# A nanobody against a bacterial excisionase, substitution by substitution

Our target was a bacterial excisionase, or possibly one domain of it: MNPDLAEPISWPDIDPPPGHPVVLVTVKEAGRMLGVGRTTAYELIANGELEVVHIGRCARVPVSSILDLVEALRSRNAR

Our starting binder was this nanobody: QVQLVESGGGLVQAGGSLRLSCAASGRDFEKNNHGWFRQAPGKERDIVAAILKDGIDKYYADSVKGRFTISRDNAKNTVYLQMNSLKPEDTAVYYCNAGGYDRYGGEAYVSWGQGTQVTVSS

In silico complex, binder last:
Amino acid sequence: MNPDLAEPISWPDIDPPPGHPVVLVTVKEAGRMLGVGRTTAYELIANGELEVVHIGRCARVPVSSILDLVEALRSRNAR
Amino acid sequence: QVQLVESGGGLVQAGGSLRLSCAASGRDFEKNNHGWFRQAPGKERDIVAAILKDGIDKYYADSVKGRFTISRDNAKNTVYLQMNSLKPEDTAVYYCNAGGYDRYGGEAYVSWGQGTQVTVSS
């Protein structure tokens, strides 16, 4: 299927700047961002330490949940 | 908070099968992600399998892939672990958990069951 059929859809003349925020990532990408494997990522989700949301059947991890976990870990270790 | 009760453990010969159940109390079962964990004597508690609240996205530890199946039944508020081709190395106390976020408070939570013993003899 060709997704570009509509001429009124206006794509930017240039690509968005690098660093355009991605607010949801896959579980695999969340693990990569945290520097952990798939095992640990699912463990964190099961334990409620990482949030997962769904868009239809797609499971996604909010980047804000990843950042919140990092801050929580920093607090635990800063003693 | 969710209360969890595991059942279905016991003694089984190597090569045998068991089905563990994790019965959850509470009306928000369908909003939880669940994991099965196990702890063998002298070892750390390790994740075995997980199922997300959609009932589709699942995780299995490499040591159990192809032998264990996690599933959930939202109508019965129950999570299952079907364990086939059991090995002596699977001997452990098995725990289920439930994790999620409080919808109204936005706070993360986790609840654990008391565990059920699985013993696999040679």

Residues are numbered sequentially along each chain, not by an antibody scheme. Every structure and outcome here came from computational prediction, so the effects on binding are presumably sensible guesses, but none was measured.

The site began with a target helix carrying R38, T39, Y42, E43, I45, A46 and N47, ran through a loop to E51 and V52, and reached H54, R57 and A59. The nanobody's CDR2 gathered around Y42, CDR1 touched I45, the framework rested on E43 and A46, and CDR3 met the end of the helix and the loop beyond.

## Round 1: A108P

We began in CDR3, where A108 only grazed the target's G48. With proline there, the nanobody was predicted to bind better, and A108P was carried forward. The contact stayed just as faint, so it did not explain the gain. Proline restricts the backbone and may have steadied the loop.

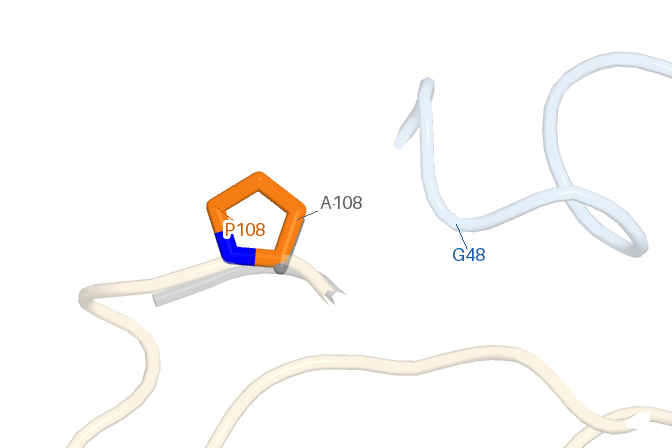
A108P near the target's G48, with the old side chain in gray, the new one in orange and target residues in blue. Here and below, any dashes link polar atoms that lie close in one sampled model; the text goes by what most predictions agree on, which may be fewer bonds.

## Round 2: V110L

Nearby, V110 rested against the target's N47. Lengthening it to leucine was expected to hurt. Leucine still reached N47, but the binder's N97 stopped packing against the target's A46, so the longer side chain perhaps nudged its neighbor aside.

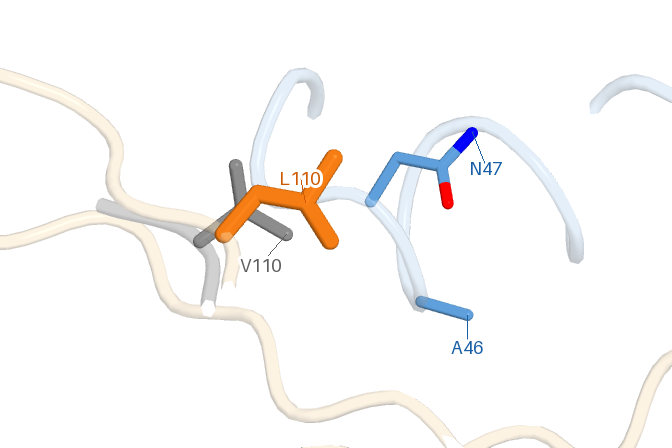
V110L with the target's A46 and N47.

## Round 3: N33L

In CDR1, N33 lay against the target's I45, and we tried leucine. The variant was predicted to bind far worse. Leucine touched both I45 and A46, and the binder's N32 picked up a hydrogen bond to the target's V52. But CDR2 lost its hydrogen bonds to V52 and H54, and the framework's D46 came close to the target's similarly charged E43. A local hydrophobic gain had apparently shifted the wider fit.

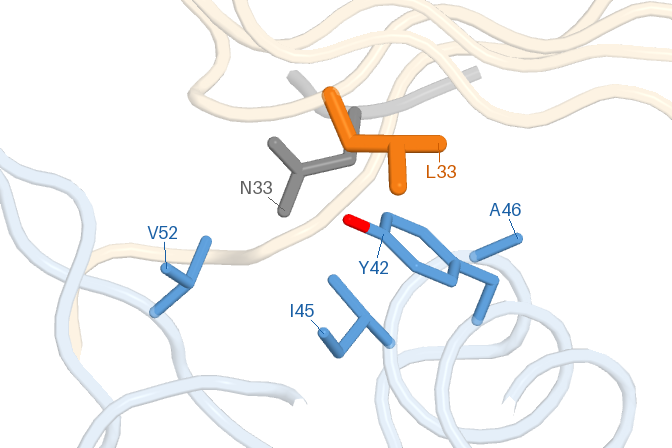
N33L with the target's Y42, I45, A46 and V52.

## Round 4: Y59W

Y59, in CDR2, packed against the target's R38, T39 and Y42 and hydrogen-bonded to T39. Tryptophan in its place was predicted to bind worse. It gave up R38 and the hydrogen bond, although the binder's A50 gained contact with Y42. The larger ring probably could not place its polar group where T39 needed it.

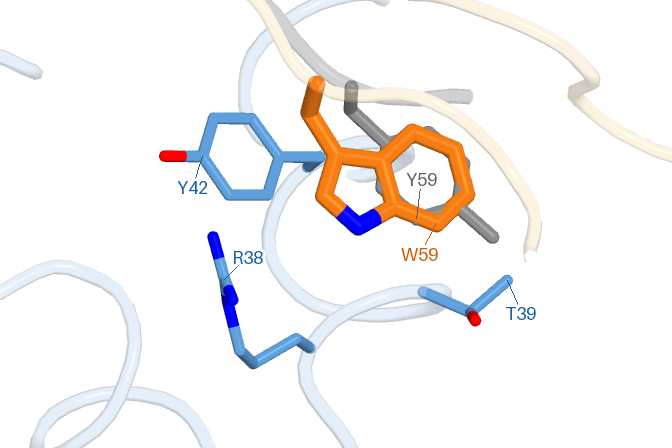
Y59W with the target's R38, T39 and Y42.

## Round 5: L52N

Also in CDR2, L52 nestled against the target's Y42 and V52. Replacing it with asparagine was expected to hurt badly. The model could no longer place the nanobody reliably, leaving no contacts to read. Presumably this hydrophobic patch could not repay the cost of stripping water from an amide.

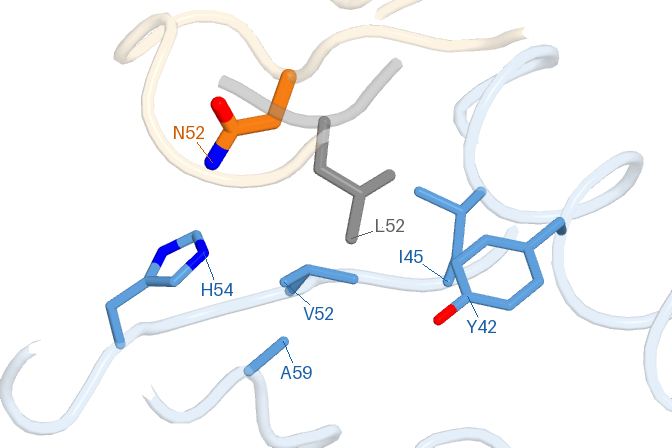
L52N with the target's Y42, I45, V52, H54 and A59.

## Round 6: Y101W

In the best design so far, CDR3's Y101 lay along the target's L50 and E51. The prediction for tryptophan was worse binding. It kept E51 but traded L50 for G48, suggesting that the broader ring sat less comfortably on this loop.

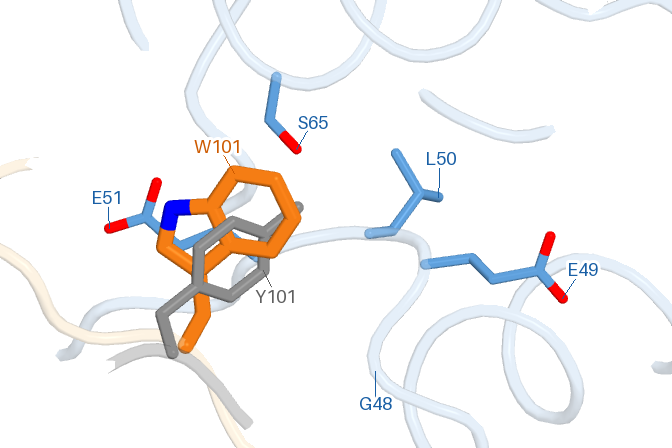
Y101W with the target's G48 through E51 and S65.

## Round 7: G99D

G99, in CDR3, made a backbone-to-backbone hydrogen bond with the target's A46. With aspartate here, the nanobody was predicted to bind much worse, and no convincing complex emerged. Such a close backbone approach probably left little room for a side chain, least of all a negative one at the carbonyl-rich end of a helix.

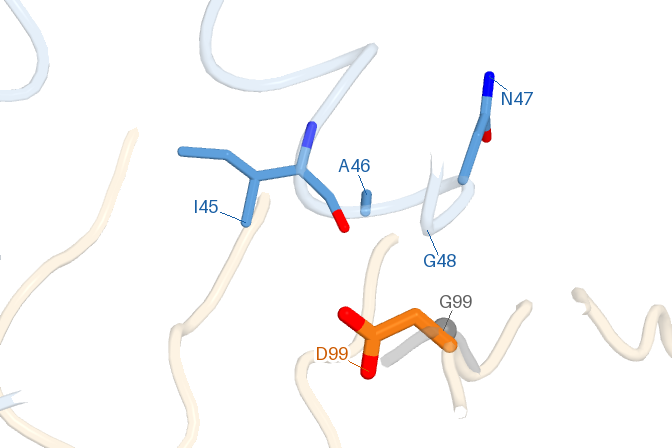
G99D, overlaid on the earlier design's pose, with the target's I45 through G48.

## Round 8: Y101E

We returned to Y101, still against the target's L50 and E51, with glutamate. This was expected to hurt a great deal. Only the contact with E51 remained. The likely trouble was losing a flat ring while bringing negative charge to a loop that already held E49 and E51.

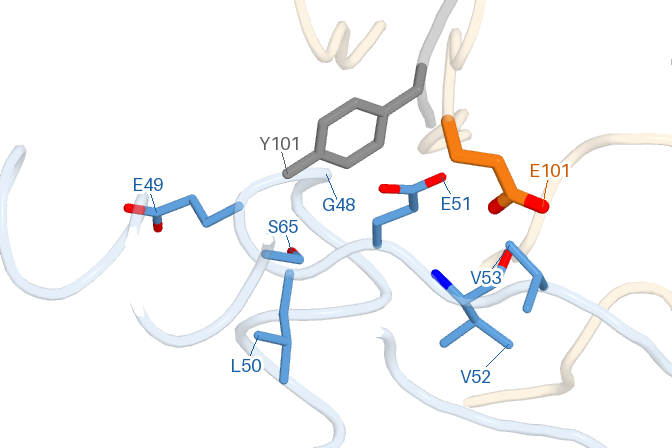
Y101E with the target's G48 through V53 and S65.

## Round 9: G99H

Next, histidine replaced G99, the backbone partner of the target's A46. Predicted binding was far worse. The ring packed against I45 and A46, but the backbone hydrogen bond disappeared. The binder's N33 lost I45, and its L52 slid from Y42 and V52 toward H54. The side chain seemed to act as a wedge between the proteins.

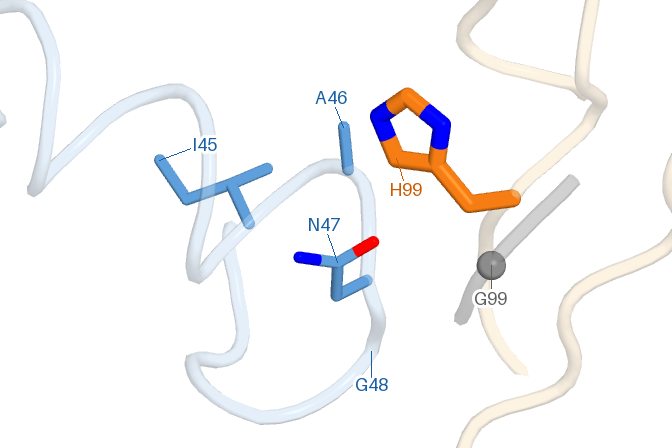
G99H with the target's I45 through G48.

## Round 10: D57Y

CDR2's D57 hydrogen-bonded to the target's Y42 and packed against Y42 and A59. Tyrosine here was expected to hurt severely, and it yielded no trustworthy binding arrangement. A compact carboxylate is a good acceptor for a tyrosine hydroxyl, and a bulky ring probably could neither fit nor preserve that bond.

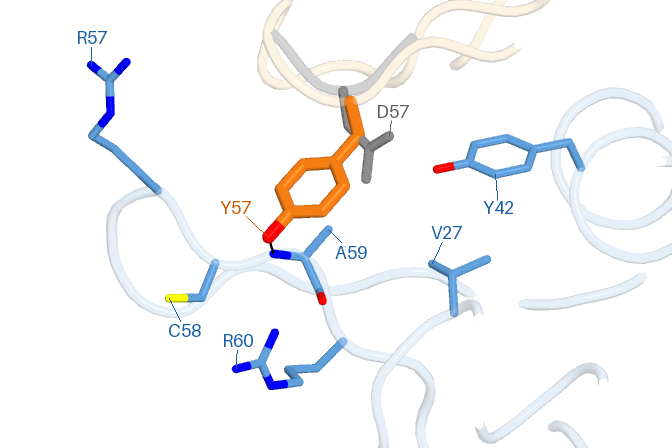
D57Y with the target's V27, Y42 and R57 through R60.

## Round 11: N33R

Back at N33, beside the target's I45, we tried arginine. This nanobody was predicted to bind far worse, with its placement left uncertain. Taken with leucine, the result suggested a spot suited to a small, neutral, polar residue.

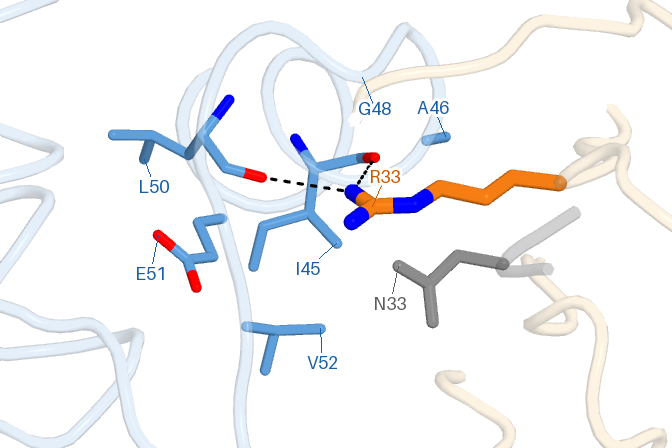
N33R with the target's I45, A46, G48 and L50 through V52.

## Round 12: Y59H

Histidine then replaced Y59, which touched the target's R38, T39 and Y42 and hydrogen-bonded to T39. The substitution was expected to help, and it joined A108P in the best design so far. Histidine kept all those interactions. Elsewhere, the binder's A50 gained Y42 while its F37 lost A46. Unlike tryptophan, the smaller ring may have let CDR2 settle against the helix without sacrificing the hydrogen bond.

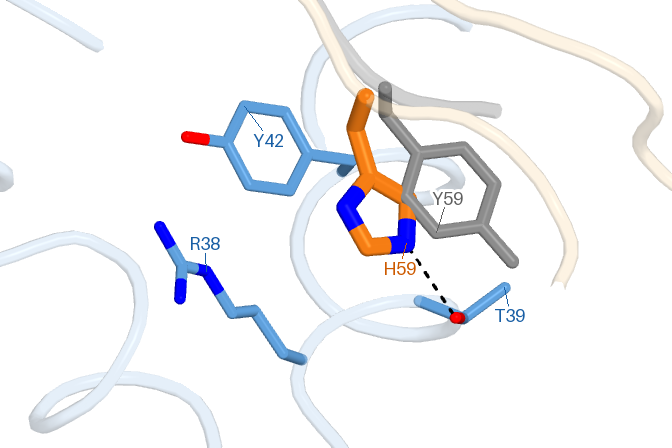
Y59H with the target's R38, T39 and Y42.

## Round 13: N97S

N97, in CDR3, packed against the target's A46 and hydrogen-bonded to both its backbone and N47. Shortening it to serine gave a variant predicted to bind much worse. Serine kept only the bond to A46. The binder also lost G99's backbone bond, Y101's contact with L50 and D57's with A59. Asparagine's amide, able to bridge neighboring residues, apparently helped anchor the loop.

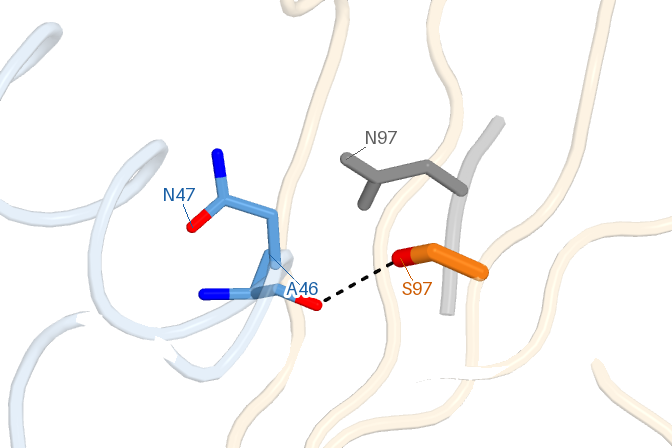
N97S with the target's A46 and N47.

## Round 14: Y101H

By now Y101 touched the target's G48, L50 and E51 and hydrogen-bonded to D68. With histidine, predicted binding was about the same, so tyrosine stayed. Histidine touched only E51, and the binder's L52 lost V52, while its H59 gained a hydrogen bond to the backbone of T39. That gain may have offset the losses, but the contacts did not clearly explain the tie.

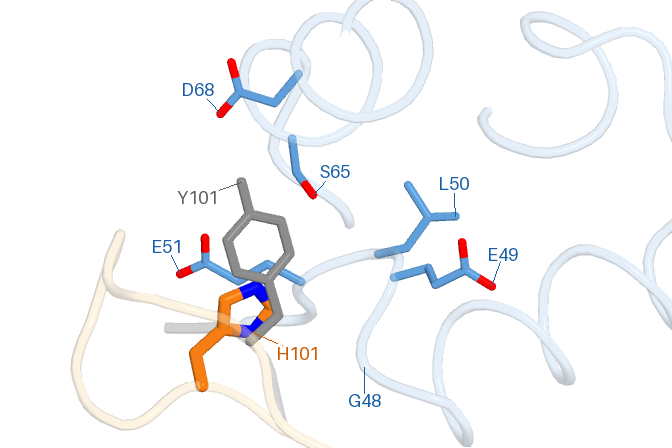
Y101H with the target's G48 through E51, S65 and D68.

## Round 15: G100Y

Next door, G100 made only glancing contact with the target's G48. A tyrosine there was predicted to bind better, and we carried it forward. The new residue also just brushed G48, so direct packing did not account for the result. Replacing a flexible glycine may have helped shape CDR3.

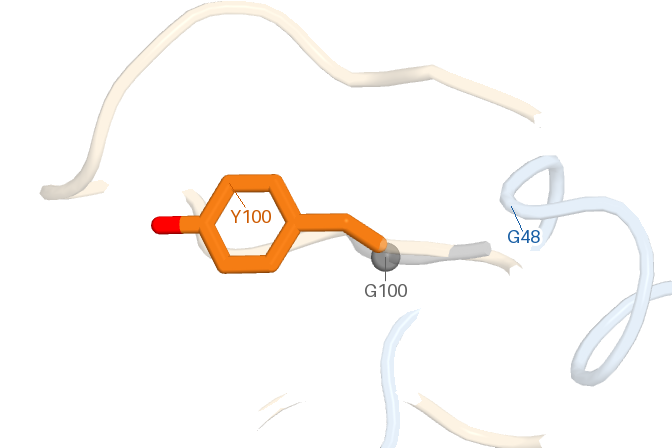
G100Y near the target's G48.

## Round 16: Y101W

With Y100 beside it, Y101 now lay along the target's G48, E49, L50 and E51, and we retried tryptophan. It was again expected to hurt. This time it touched the same residues as tyrosine, so the contacts offered no explanation, though the larger ring may still have fitted awkwardly.

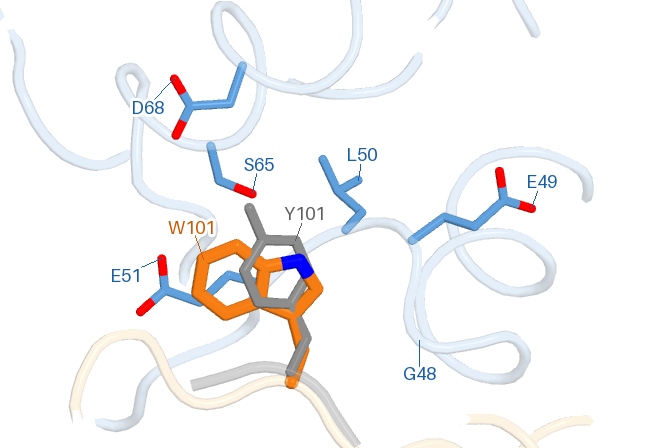
Y101W with the target's G48 through E51, S65 and D68.

## Round 17: N97Y

Tyrosine then replaced N97, the bridge between the target's A46 and N47. Far worse binding was predicted, and the model settled on no dependable complex. Where serine had seemed too short, tyrosine was probably too large, and neither offered an amide.

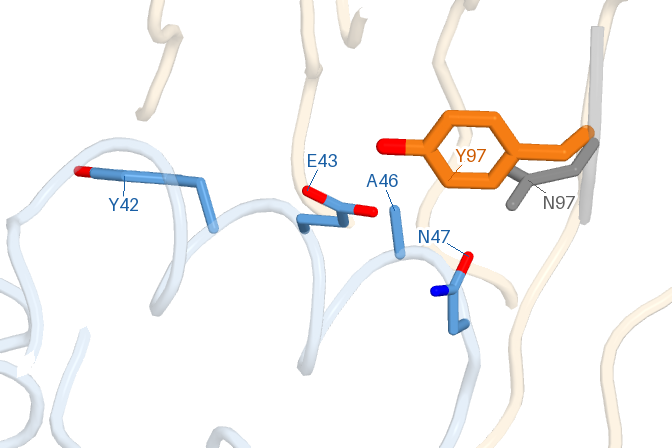
N97Y, overlaid on the earlier design's pose, with the target's Y42, E43, A46 and N47.

## Round 18: G99S

We tried serine at G99, whose backbone still bonded to the target's A46. This was expected to hurt, though less than aspartate or histidine had. Serine hydrogen-bonded to the backbones of I45 and A46, but the backbone-to-backbone pairing was gone. The binder's L52 lost I45, while its F37 regained A46. Even a small side chain seemed to disturb the close approach.

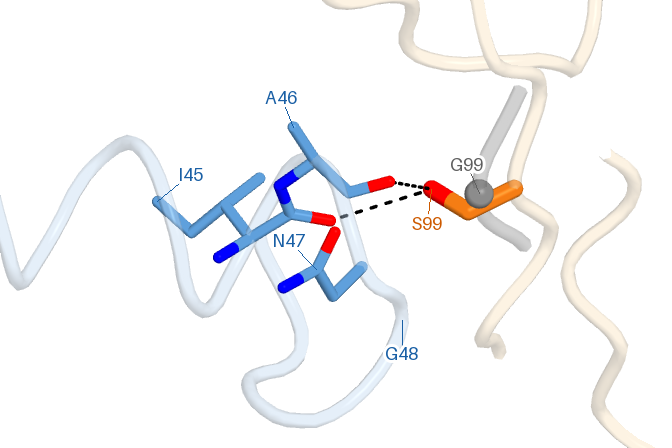
G99S with the target's I45 through G48.

## What this target wants from a binder

The best design overall combined Y59H, G100Y and A108P. It was predicted to bind far better than the start, with a confidently modelled interface.

Its sequence was: QVQLVESGGGLVQAGGSLRLSCAASGRDFEKNNHGWFRQAPGKERDIVAAILKDGIDKHYADSVKGRFTISRDNAKNTVYLQMNSLKPEDTAVYYCNAGYYDRYGGEPYVSWGQGTQVTVSS

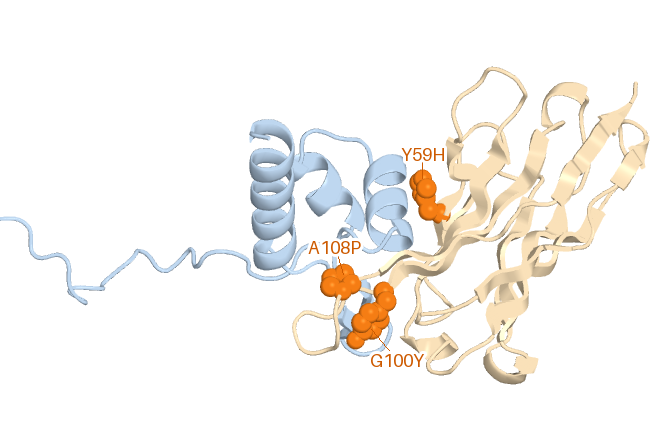
The final complex, with the target in pale blue, the binder in pale orange and side chains that differ from the start as orange spheres.

Around the target's Y42, the predictions favored a hydrophobic L52, a compact hydrogen-bond acceptor in D57, and a small polar ring, H59, that also bonded to T39. The binder's K53 and D54, never varied, added hydrogen bonds to the target's V52 backbone and H54.

At the end of the target's helix, they favored small residues placed precisely: N33 against I45, the amide of N97 bridging A46 and N47, G99 pairing with the backbone of A46, and valine over leucine at 110. Along the target's acidic loop, they favored tyrosine or histidine at binder position 101. Proline at 108 and tyrosine at 100 were expected to help despite hardly touching the target, perhaps by shaping CDR3.

The things to avoid, by these predictions, were a side chain at 99, bulk at 33, 57 or 97, a shortened 97, a polar amide at 52, tryptophan at 59 or 101, and negative charge at 101, facing the target's E51.